# Side-chain requirements of an antibody against a Klebsiella regulatory protein

The starting design was an antibody Fv, modelled against a largely helical surface of a Klebsiella regulatory protein. All structures and binding outcomes described here were computed predictions, and none was measured experimentally.

Target: MAKTDEVVSAKMIPVVQGIVDWIEAHIFDTLSVSAIAKKSGYSHWYFQRQFAMVTGCTLASYVSRRKMTIATIYLTQTQASIQSISQCLGYEGQAAFCRTFHRHFGMSPTRYRRDTPGKESNLHIPCGWG

Starting design: VH: QVQLVQSGAEVKKPGESVKVSCKASGYTLLYYIIHWVRQAPGQGLEWMGWIFAGDGEIQYNEKFKGRVTITADKSTSTAYMELSSLRSEDTAVYYCARERRLILYWGQGTTVTVSS VL: DIQMTQSPSSLSASVGDRVTITCKASQNKLPLAAWYQQKPGKAPKLLISSASNLQSGVPSRFSGSGSGTDFTLTISSLQPEDFATYFCQQRYRTLVTFGQGTKVEIK

Structure prediction before any mutation:
């Protein structure tokens, strides 16, 4: 209980904002939590905790949710193949992408595309800073 | 609000270099992604490259690699673009732009004229 | 590398007209385009992000859509202040590409 009462350091707000911008610029790459935290110039543990406090979600969750949101845009607003979407978002293979997508949405990407009305997709930024 | 203020217009001769500055007001350049984009008279926008000011990570447009140098000075919150070996076709308005959530927020532009 | 080709390169239209500008990517890898408006002597201004996301303060007559390699900016009822040049932009990994622009002239 008391161990979760950490407060946001005011100097960390612009750092987190800048790292979020860096993540968005590199969202189509394979991103590791370690590589992202390194960009901050702070210890990985300290930065990840500050990131979660500022944004409301863990660094790993932020990246995953952003990639999945972009995936829904591709699925509903383009004719891109599932393979192309997975490669574009930096997944090692279609299987990994499909597992993550199913975990996030409860259905396969193919079914999502078929059953979901266009432009009514999840275009919001997941738990992001903004 | 974040604003980018660029250095003033420059007139150069062929073979010279130009260095355009881009100062971030209201914020530090601590972790900005700064793009440089130019526009020749009556022409479209041409991306030159970007820098992540935090650690100096750079991506250049291959067309300009070898002639363009993009740098940042965090202590003065200023990014720089230097273009060397100028030619008349380098006459353009040069913009810096801050990236936020994949959106570009542009400076006012710097006119560089290369003439003999 | 990915090229963005806009069409038309210019157009003339009357106030109240529906205007459509297209942007085609050379490869089916970057369906999420942004659209910028640029008036003479001014820096570009963002209108649409992520293919269809209208920016705050941009009139609702502007809309965007994308399908495969094709992206569209639509002005449903052209106004005198919409005289400008419009650019599409895409980002693939670390690379940024702009379309060549479309000049919209009001009759």
């Amino acid at each position: 209980m008391a161990k979760t009462d950490e407060v946001v350091s005011a100097k960390m707000i612009p750092v987190v904002q800048g790292i979020v911008d860096w993540i968005e610029a590199h969202i189509f790459d394979t991103l590791s939590v370690s590589a992202i935290a390194k960009k901050s110039g702070y210890s990985h543990w300290y930065f990840q905790r500050q990131f979660a406090m500022v944004t409301g979600c863990t660094l790993a969750s932020y990246v995953s949710r952003r990639k999945m949101t972009i995936a829904t845009i591709y699925l509903t607003q383009t004719q891109a193949s599932i393979q192309s979407i997975s490669q574009c978002l930096g997944y090692e293979g279609q299987a990994a992408f499909c597992r993550t997508f199913h975990r996030h949405f409860g259905m396969s990407p193919t079914r999502y595309r078929r059953d979901t009305p266009g432009k009514e997709s999840n275009l919001h930024i997941p738990c992001g800073w903004g | 609000q974040v604003q980018l203020v660029q250095s003033g217009a420059e007139v150069k001769k062929p073979g010279e270099s130009v260095k355009v500055s881009c100062k971030a007001s209201g914020y530090t350049l601590l972790y900005y992604i700064i793009h440089w984009v130019r526009q020749a008279p009556g022409q479209g926008l041409e991306w030159m490259g970007w820098i992540f000011a935090g650690d100096g990570e750079i991506q250049y447009n291959e067309k300009f690699k070898g002639r363009v140098t993009i740098t940042a000075d965090k202590s003065t919150s200023t990014a720089y673009m230097e273009l060397s070996s100028l030619r008349s076709e380098d006459t353009a308005v040069y913009y810096c732009a801050r990236e936020r959530r994949l959106i570009l927020y542009w400076g006012q532009g710097t006119t560089v004229t290369v003439s003999s | 590398d990915i090229q963005m080709t806009q069409s038309p390169s210019s157009l003339s239209a009357s106030v109240g007209d529906r205007v459509t500008i297209t942007c085609k990517a050379s490869q089916n890898k970057l369906p999420l385009a942004a659209w910028y408006q640029q008036k003479p002597g001014k820096a570009p201004k963002l209108l649409i992000s992520s293919a269809s996301n209208l920016q705050s303060g941009v009139p609702s007559r502007f809309s965007g859509s994308g399908s495969g390699t094709d992206f569209t900016l639509t002005i449903s009822s052209l106004q005198p202040e919409d005289f400008a040049t419009y650019f599409c932009q895409q980002r693939y990994r670390t690379l940024v590409t702009f379309g060549q622009g479309t000049k919209v002239e009001i009759k």

Antibody residues carry the prefix H: (heavy chain) or L: (light chain), and target residues carry none. Numbering runs sequentially along each chain rather than following an antibody scheme.

The heavy chain lay along the helix spanning Val15 to His26 and reached the neighbouring Lys39 and Ser40. CDR-H1 met Val15 and Ser40, CDR-H2 gathered around Trp22, His26 and Lys39, and CDR-H3 rested against Asp21 and Glu24. In the light chain, L:Leu32 touched Ile73 and Tyr74, while L:Arg93 formed a salt bridge with Asp29. Each trial was compared with the best design up to that point, termed the reference.

## 1. H:Y31F

H:Tyr31, in CDR-H1, lay against Val15, Gly18 and Ser40 and hydrogen-bonded to the Ser40 backbone. With phenylalanine in its place, the design ranked worse. No reliable binding geometry emerged, so new contacts could not be assigned. Phenylalanine keeps the ring but lacks the hydroxyl, suggesting that the hydrogen bond helped to locate the loop.

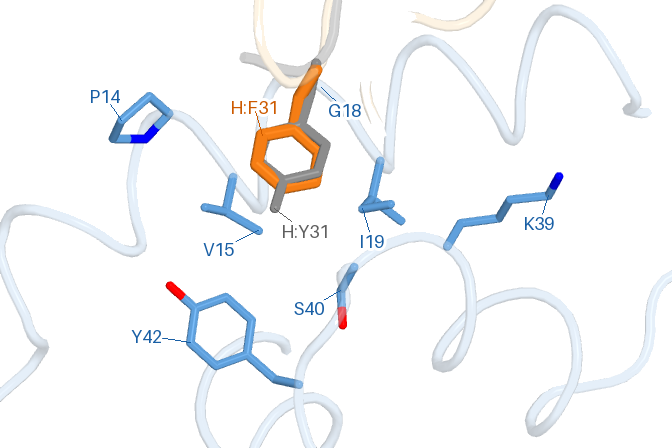
H:Y31F near Val15, Gly18 and Ser40, with the old side chain in gray, the new one in orange and target residues in blue. In every panel, a dashed line is a polar contact in that particular model; some don't hold up in repeat predictions, and the text doesn't count them.

## 2. H:E99M

Methionine replaced H:Glu99, a CDR-H3 residue that only grazed Asp21 and Ala25. The variant ranked worse, and its placement on the target was uncertain. Such faint original contacts did not explain the decline, although the carboxylate may have supported the shape of the loop.

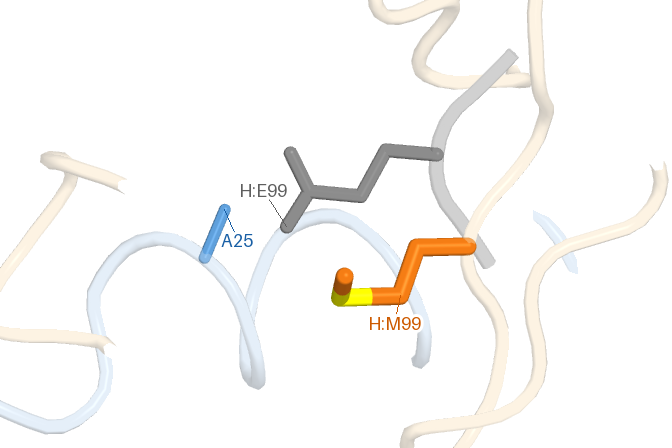
H:E99M beside Ala25.

## 3. H:E57H

In CDR-H2, H:Glu57 made hydrogen bonds to Trp22 and His26 and a salt bridge with Lys39. Substitution by histidine gave a design that ranked far worse and could not be positioned with confidence. A carboxylate can accept hydrogen bonds from both rings while pairing with lysine, a combination that a mostly neutral imidazole probably could not reproduce.

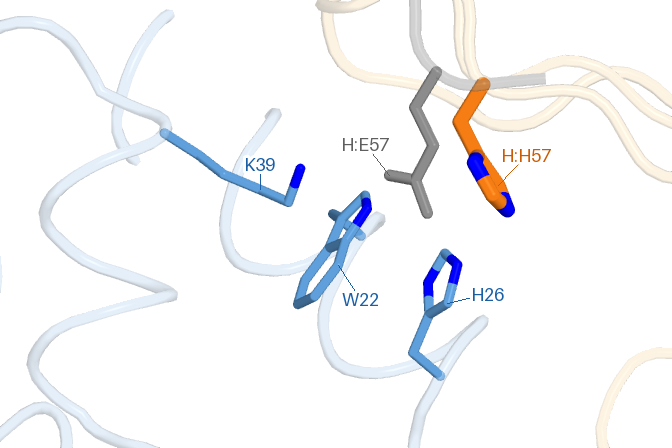
H:E57H with Trp22, His26 and Lys39.

## 4. H:F52G

H:Phe52, also in CDR-H2, was packed against Trp22 and Lys39. Removing its side chain made the design rank worse. The model yielded no dependable complex, but glycine would be expected to leave a gap beside the indole and the lysine's hydrocarbon stem, and to loosen the loop.

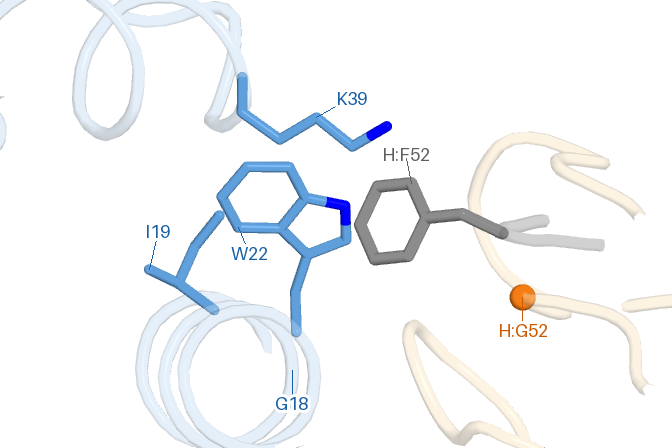
H:F52G near Trp22 and Lys39.

## 5. H:F52M

The same phenylalanine, lying against Trp22 and Lys39, was next exchanged for methionine. This design ranked far worse, again without a well-defined orientation. Hydrophobic bulk alone was apparently insufficient, perhaps because a flexible chain cannot supply a flat, rigid face. Why methionine fared worse than glycine remained unclear.

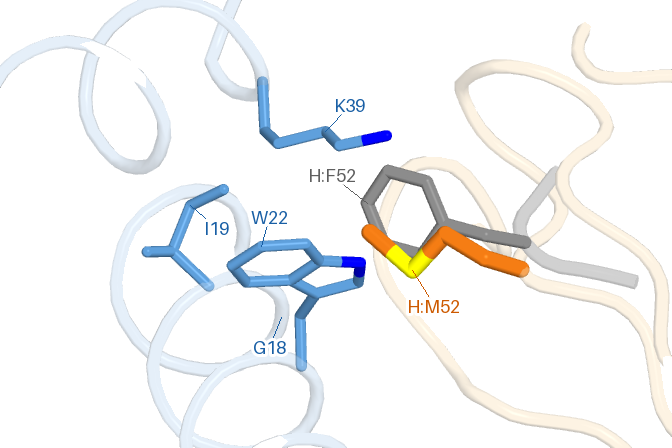
H:F52M near Trp22 and Lys39.

## 6. H:Y31M and H:E99R

Methionine replaced H:Tyr31, which contacted Val15, Gly18 and Ser40, while arginine replaced H:Glu99 at the fringe of Asp21 and Ala25. Together they ranked far worse and gave no trustworthy pose. Loss of the phenolic ring and reversal of the CDR-H3 charge were both plausible causes, and their shares could not be separated.

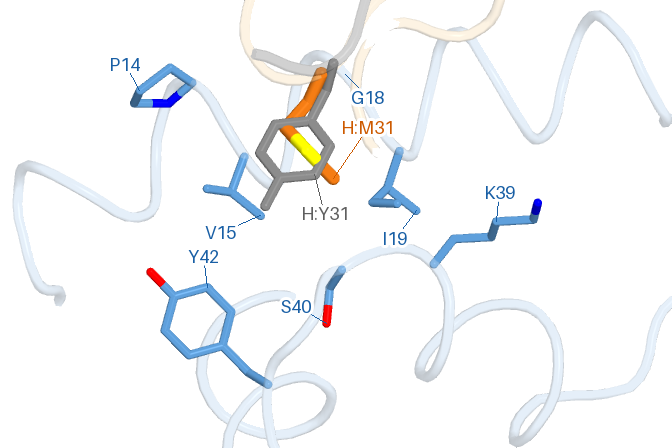
H:Y31M, one of the paired substitutions, near Val15, Gly18 and Ser40.

## 7. H:Y31S

Serine was substituted for H:Tyr31, whose ring covered Val15 and Gly18 and whose hydroxyl could reach the Ser40 backbone. The result ranked far worse, with the binding mode unresolved. Although serine retains a hydroxyl, it was probably too short to span the same distance or cover the helix.

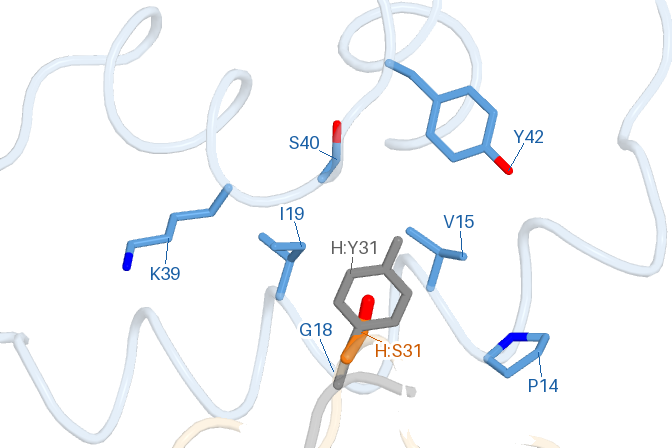
H:Y31S near Val15, Gly18 and Ser40.

## 8. L:R91V

L:Arg91, in CDR-L3, rested on Ala25. The valine variant ranked worse and did not settle into a credible complex. A short, branched side chain may have failed to reach the alanine, though this modest contact offered only a partial explanation.

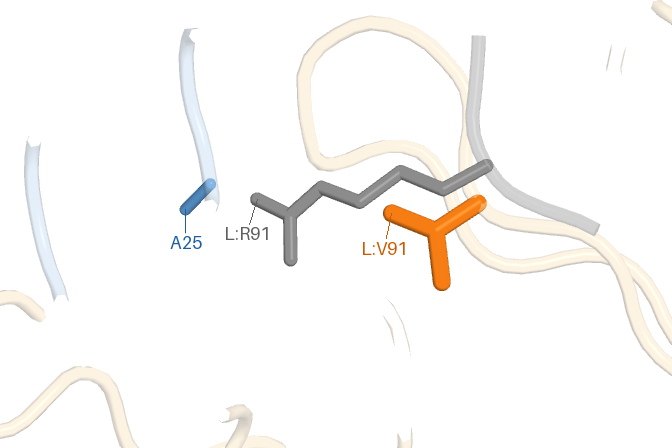
L:R91V beside Ala25.

## 9. H:F52Y

This substitution added a hydroxyl to the H:Phe52 ring that lay against Trp22 and Lys39. The design ranked far worse, and no firm placement was obtained. The site may have lacked room or a partner for a buried polar group. Together with glycine and methionine, this suggested a close fit to phenylalanine itself.

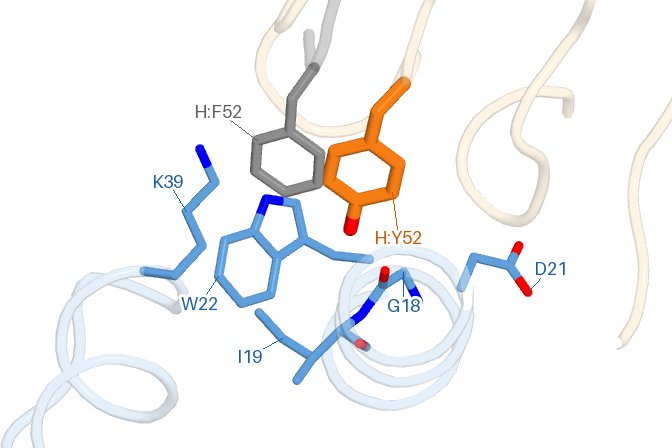
H:F52Y among Gly18, Asp21, Trp22 and Lys39.

## 10. H:Y32R

H:Tyr32, in CDR-H1, had no persistent contact with the target. With arginine there, the design ranked better and became the reference. The new side chain only brushed Pro14, Gln17 and Gly18. Elsewhere, L:Ser52 gained a hydrogen bond to Gln77 and L:Thr94 met His26, while H:Arg101 lost contact with Val20. The benefit may have come from a resettling of the Fv or from positive charge near Asp21, although no salt bridge appeared there.

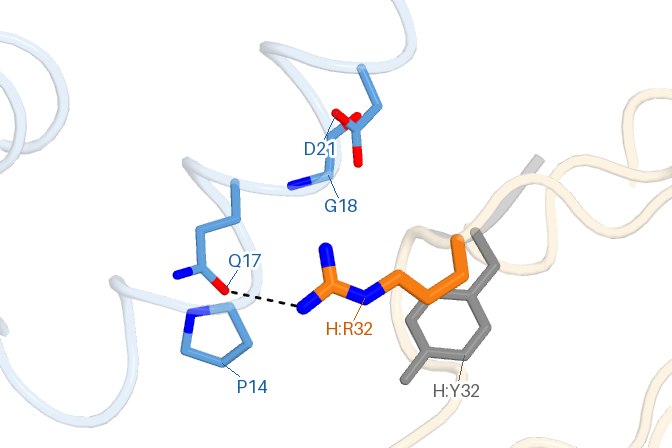
H:Y32R near Pro14, Gln17, Gly18 and Asp21.

## 11. H:G54R

Arginine was introduced at H:Gly54, a CDR-H2 position with no stable target contact. The variant ranked better, and the substitution was carried forward alongside H:Y32R. H:Arg54 hydrogen-bonded to the backbones of Lys38 and Lys39 and lay against Lys39 and Ser40. Carbonyls at the end of a helix often lack partners, so a long, positively charged donor probably suited this site despite the nearby lysines.

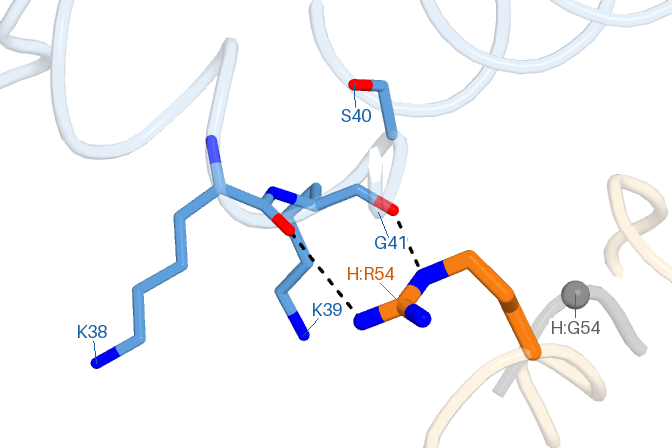
H:G54R with Lys38, Lys39, Ser40 and Gly41.

## 12. H:Y31W

In the new reference, H:Tyr31 contacted Val15, Ile19 and Ser40 and still bonded to the Ser40 backbone. Enlarging it to tryptophan made the design rank far worse. The indole covered Pro14, Val15, Gly18 and Ser40, but without the hydrogen bond or the Ile19 contact. H:Arg54 exchanged its backbone bond to Lys39 for one to Ser40 and lost its packing on both. A gained salt bridge from L:Arg93 to Asp29 did not compensate. The larger ring seemed to disturb its neighbour as well as its own site.

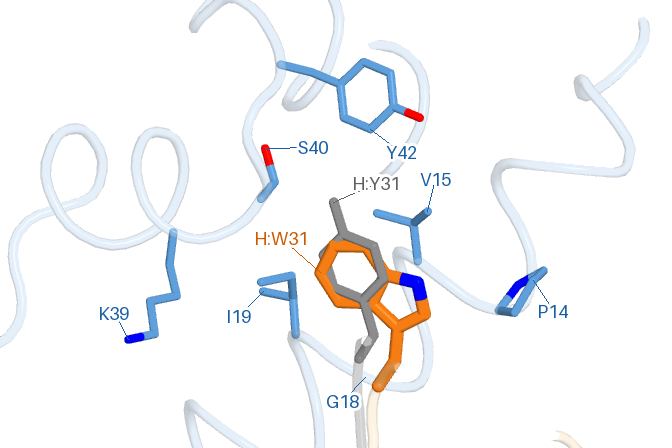
H:Y31W near Pro14, Val15, Gly18, Ile19 and Ser40.

## 13. H:L30T and H:I103E

Neither H:Leu30 in CDR-H1 nor H:Ile103 in CDR-H3 consistently touched the target. Changed together to threonine and glutamate, they gave a design that ranked better and became the reference. The new residues also stayed clear of the target, and the only contact gained was a hydrogen bond from L:Arg93 to the Phe28 backbone, seen earlier in the starting design. An indirect effect on loop conformation was possible, but neither substitution could be credited individually.

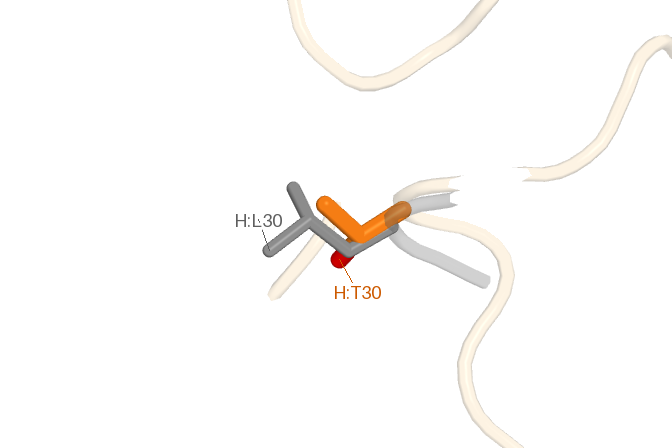
H:L30T, with no target residue close enough to be drawn.

## 14. H:Y31F and H:R101L

Phenylalanine replaced H:Tyr31, with its contacts to Val15, Ile19 and Ser40, and leucine replaced H:Arg101. This CDR-H3 arginine lay against Ile125 and Gly130, bonded to the Gly130 backbone, and used its own backbone to bond to Asp21. The pair ranked worse. H:Phe31 kept only its packing on Val15 and Ser40, H:Leu101 kept only the bond to Asp21, and H:Arg54 lost its bond to Lys38. Leucine probably lacked the reach and polarity to engage the target's tail, but either substitution could have caused the decline.

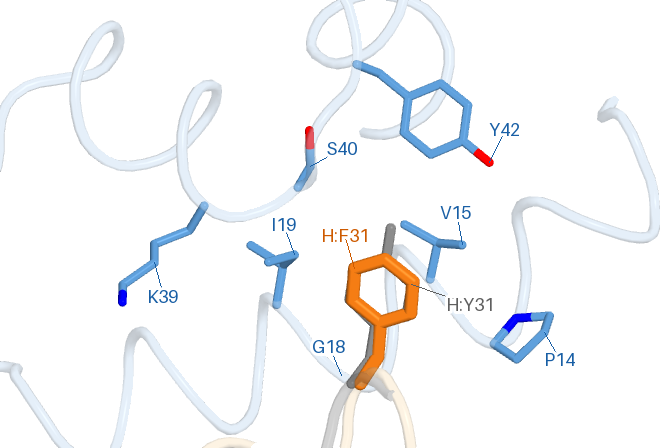
H:Y31F, one of the paired substitutions, near Val15, Ile19 and Ser40.

## 15. H:R54E

H:Arg54 bonded to the Lys38 and Lys39 backbones and packed against Lys39 and Ser40. After reversal of its charge, the design ranked worse. Glutamate merely skimmed Lys39, and a new bond from H:Arg32 to the Pro14 backbone did not offset the loss. Although the lysines might seem to invite an acid, the useful partners were apparently backbone carbonyls, to which a carboxylate cannot donate.

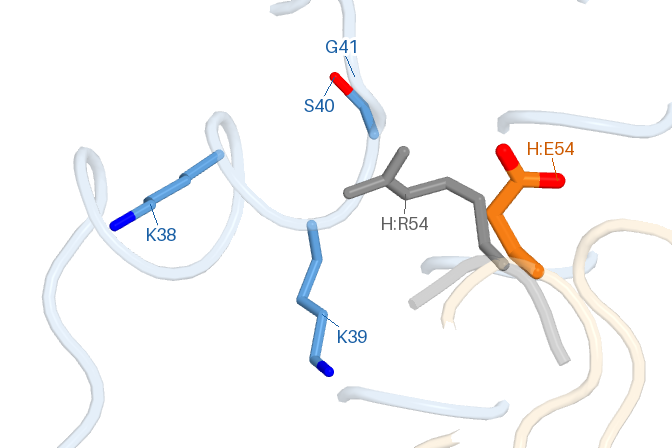
H:R54E with Lys38, Lys39 and Ser40.

## 16. H:Y31F

Phenylalanine alone was substituted for H:Tyr31, which in the current reference touched Val15, Ile19 and Ser40 and bonded to the Ser40 backbone. As in the first trial, it ranked worse. The ring preserved its packing, but the bond to Ser40 disappeared, as did that from H:Arg54 to Lys38. This was the clearest indication that the hydroxyl mattered, possibly also by steadying the adjacent arginine.

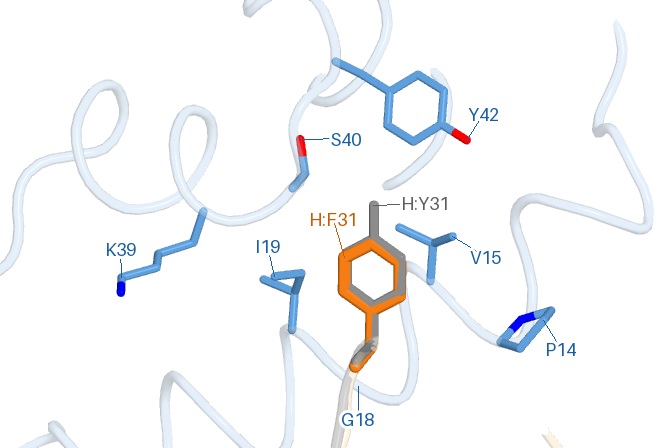
H:Y31F near Val15, Ile19, Lys39 and Ser40.

## The resulting design and the preferences of the target

The best design overall came from trial 13 and carried H:L30T, H:Y32R, H:G54R and H:I103E. It ranked far better than the start, and its interface was predicted with confidence.

Final design: VH: QVQLVQSGAEVKKPGESVKVSCKASGYTLTYRIIHWVRQAPGQGLEWMGWIFARDGEIQYNEKFKGRVTITADKSTSTAYMELSSLRSEDTAVYYCARERRLELYWGQGTTVTVSS VL: DIQMTQSPSSLSASVGDRVTITCKASQNKLPLAAWYQQKPGKAPKLLISSASNLQSGVPSRFSGSGSGTDFTLTISSLQPEDFATYFCQQRYRTLVTFGQGTKVEIK

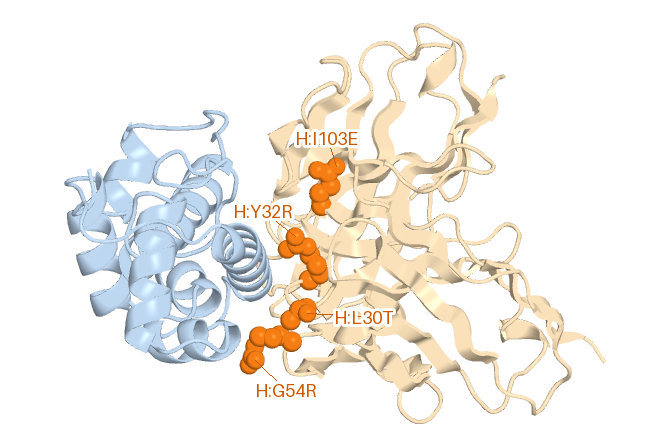
The final complex, with the target in pale blue, the antibody in pale orange and side chains that differ from the start as orange spheres.

The predictions favored an interface centred on Trp22, His26 and the helix end from Lys38 to Ser40. They called for tyrosine at H:31 to combine packing with a backbone hydrogen bond, phenylalanine at H:52 against Trp22 and Lys39, and glutamate at H:57 to link Trp22, His26 and Lys39. At H:54 they preferred arginine, a long donor able to reach backbone carbonyls.

Around this core, the models favored arginine at H:32 and retention of H:Glu99 and L:Arg91, for less evident reasons. Support for H:Thr30 with H:Glu103, and for keeping H:Arg101, came only from paired substitutions. H:Trp50 and L:Thr94 on His26, H:Asp55 on Lys39, H:Leu102 on Glu24, L:Leu30 and L:Leu32 around Tyr74, and L:Arg93 on Asp29 completed the modelled interface but were never varied.

The predictions argued against an acid at H:54, loss of the carboxylate at H:57, and even conservative aromatic exchanges at H:31 and H:52, where removing a hydroxyl from the former or adding one to the latter was enough to lower the ranking.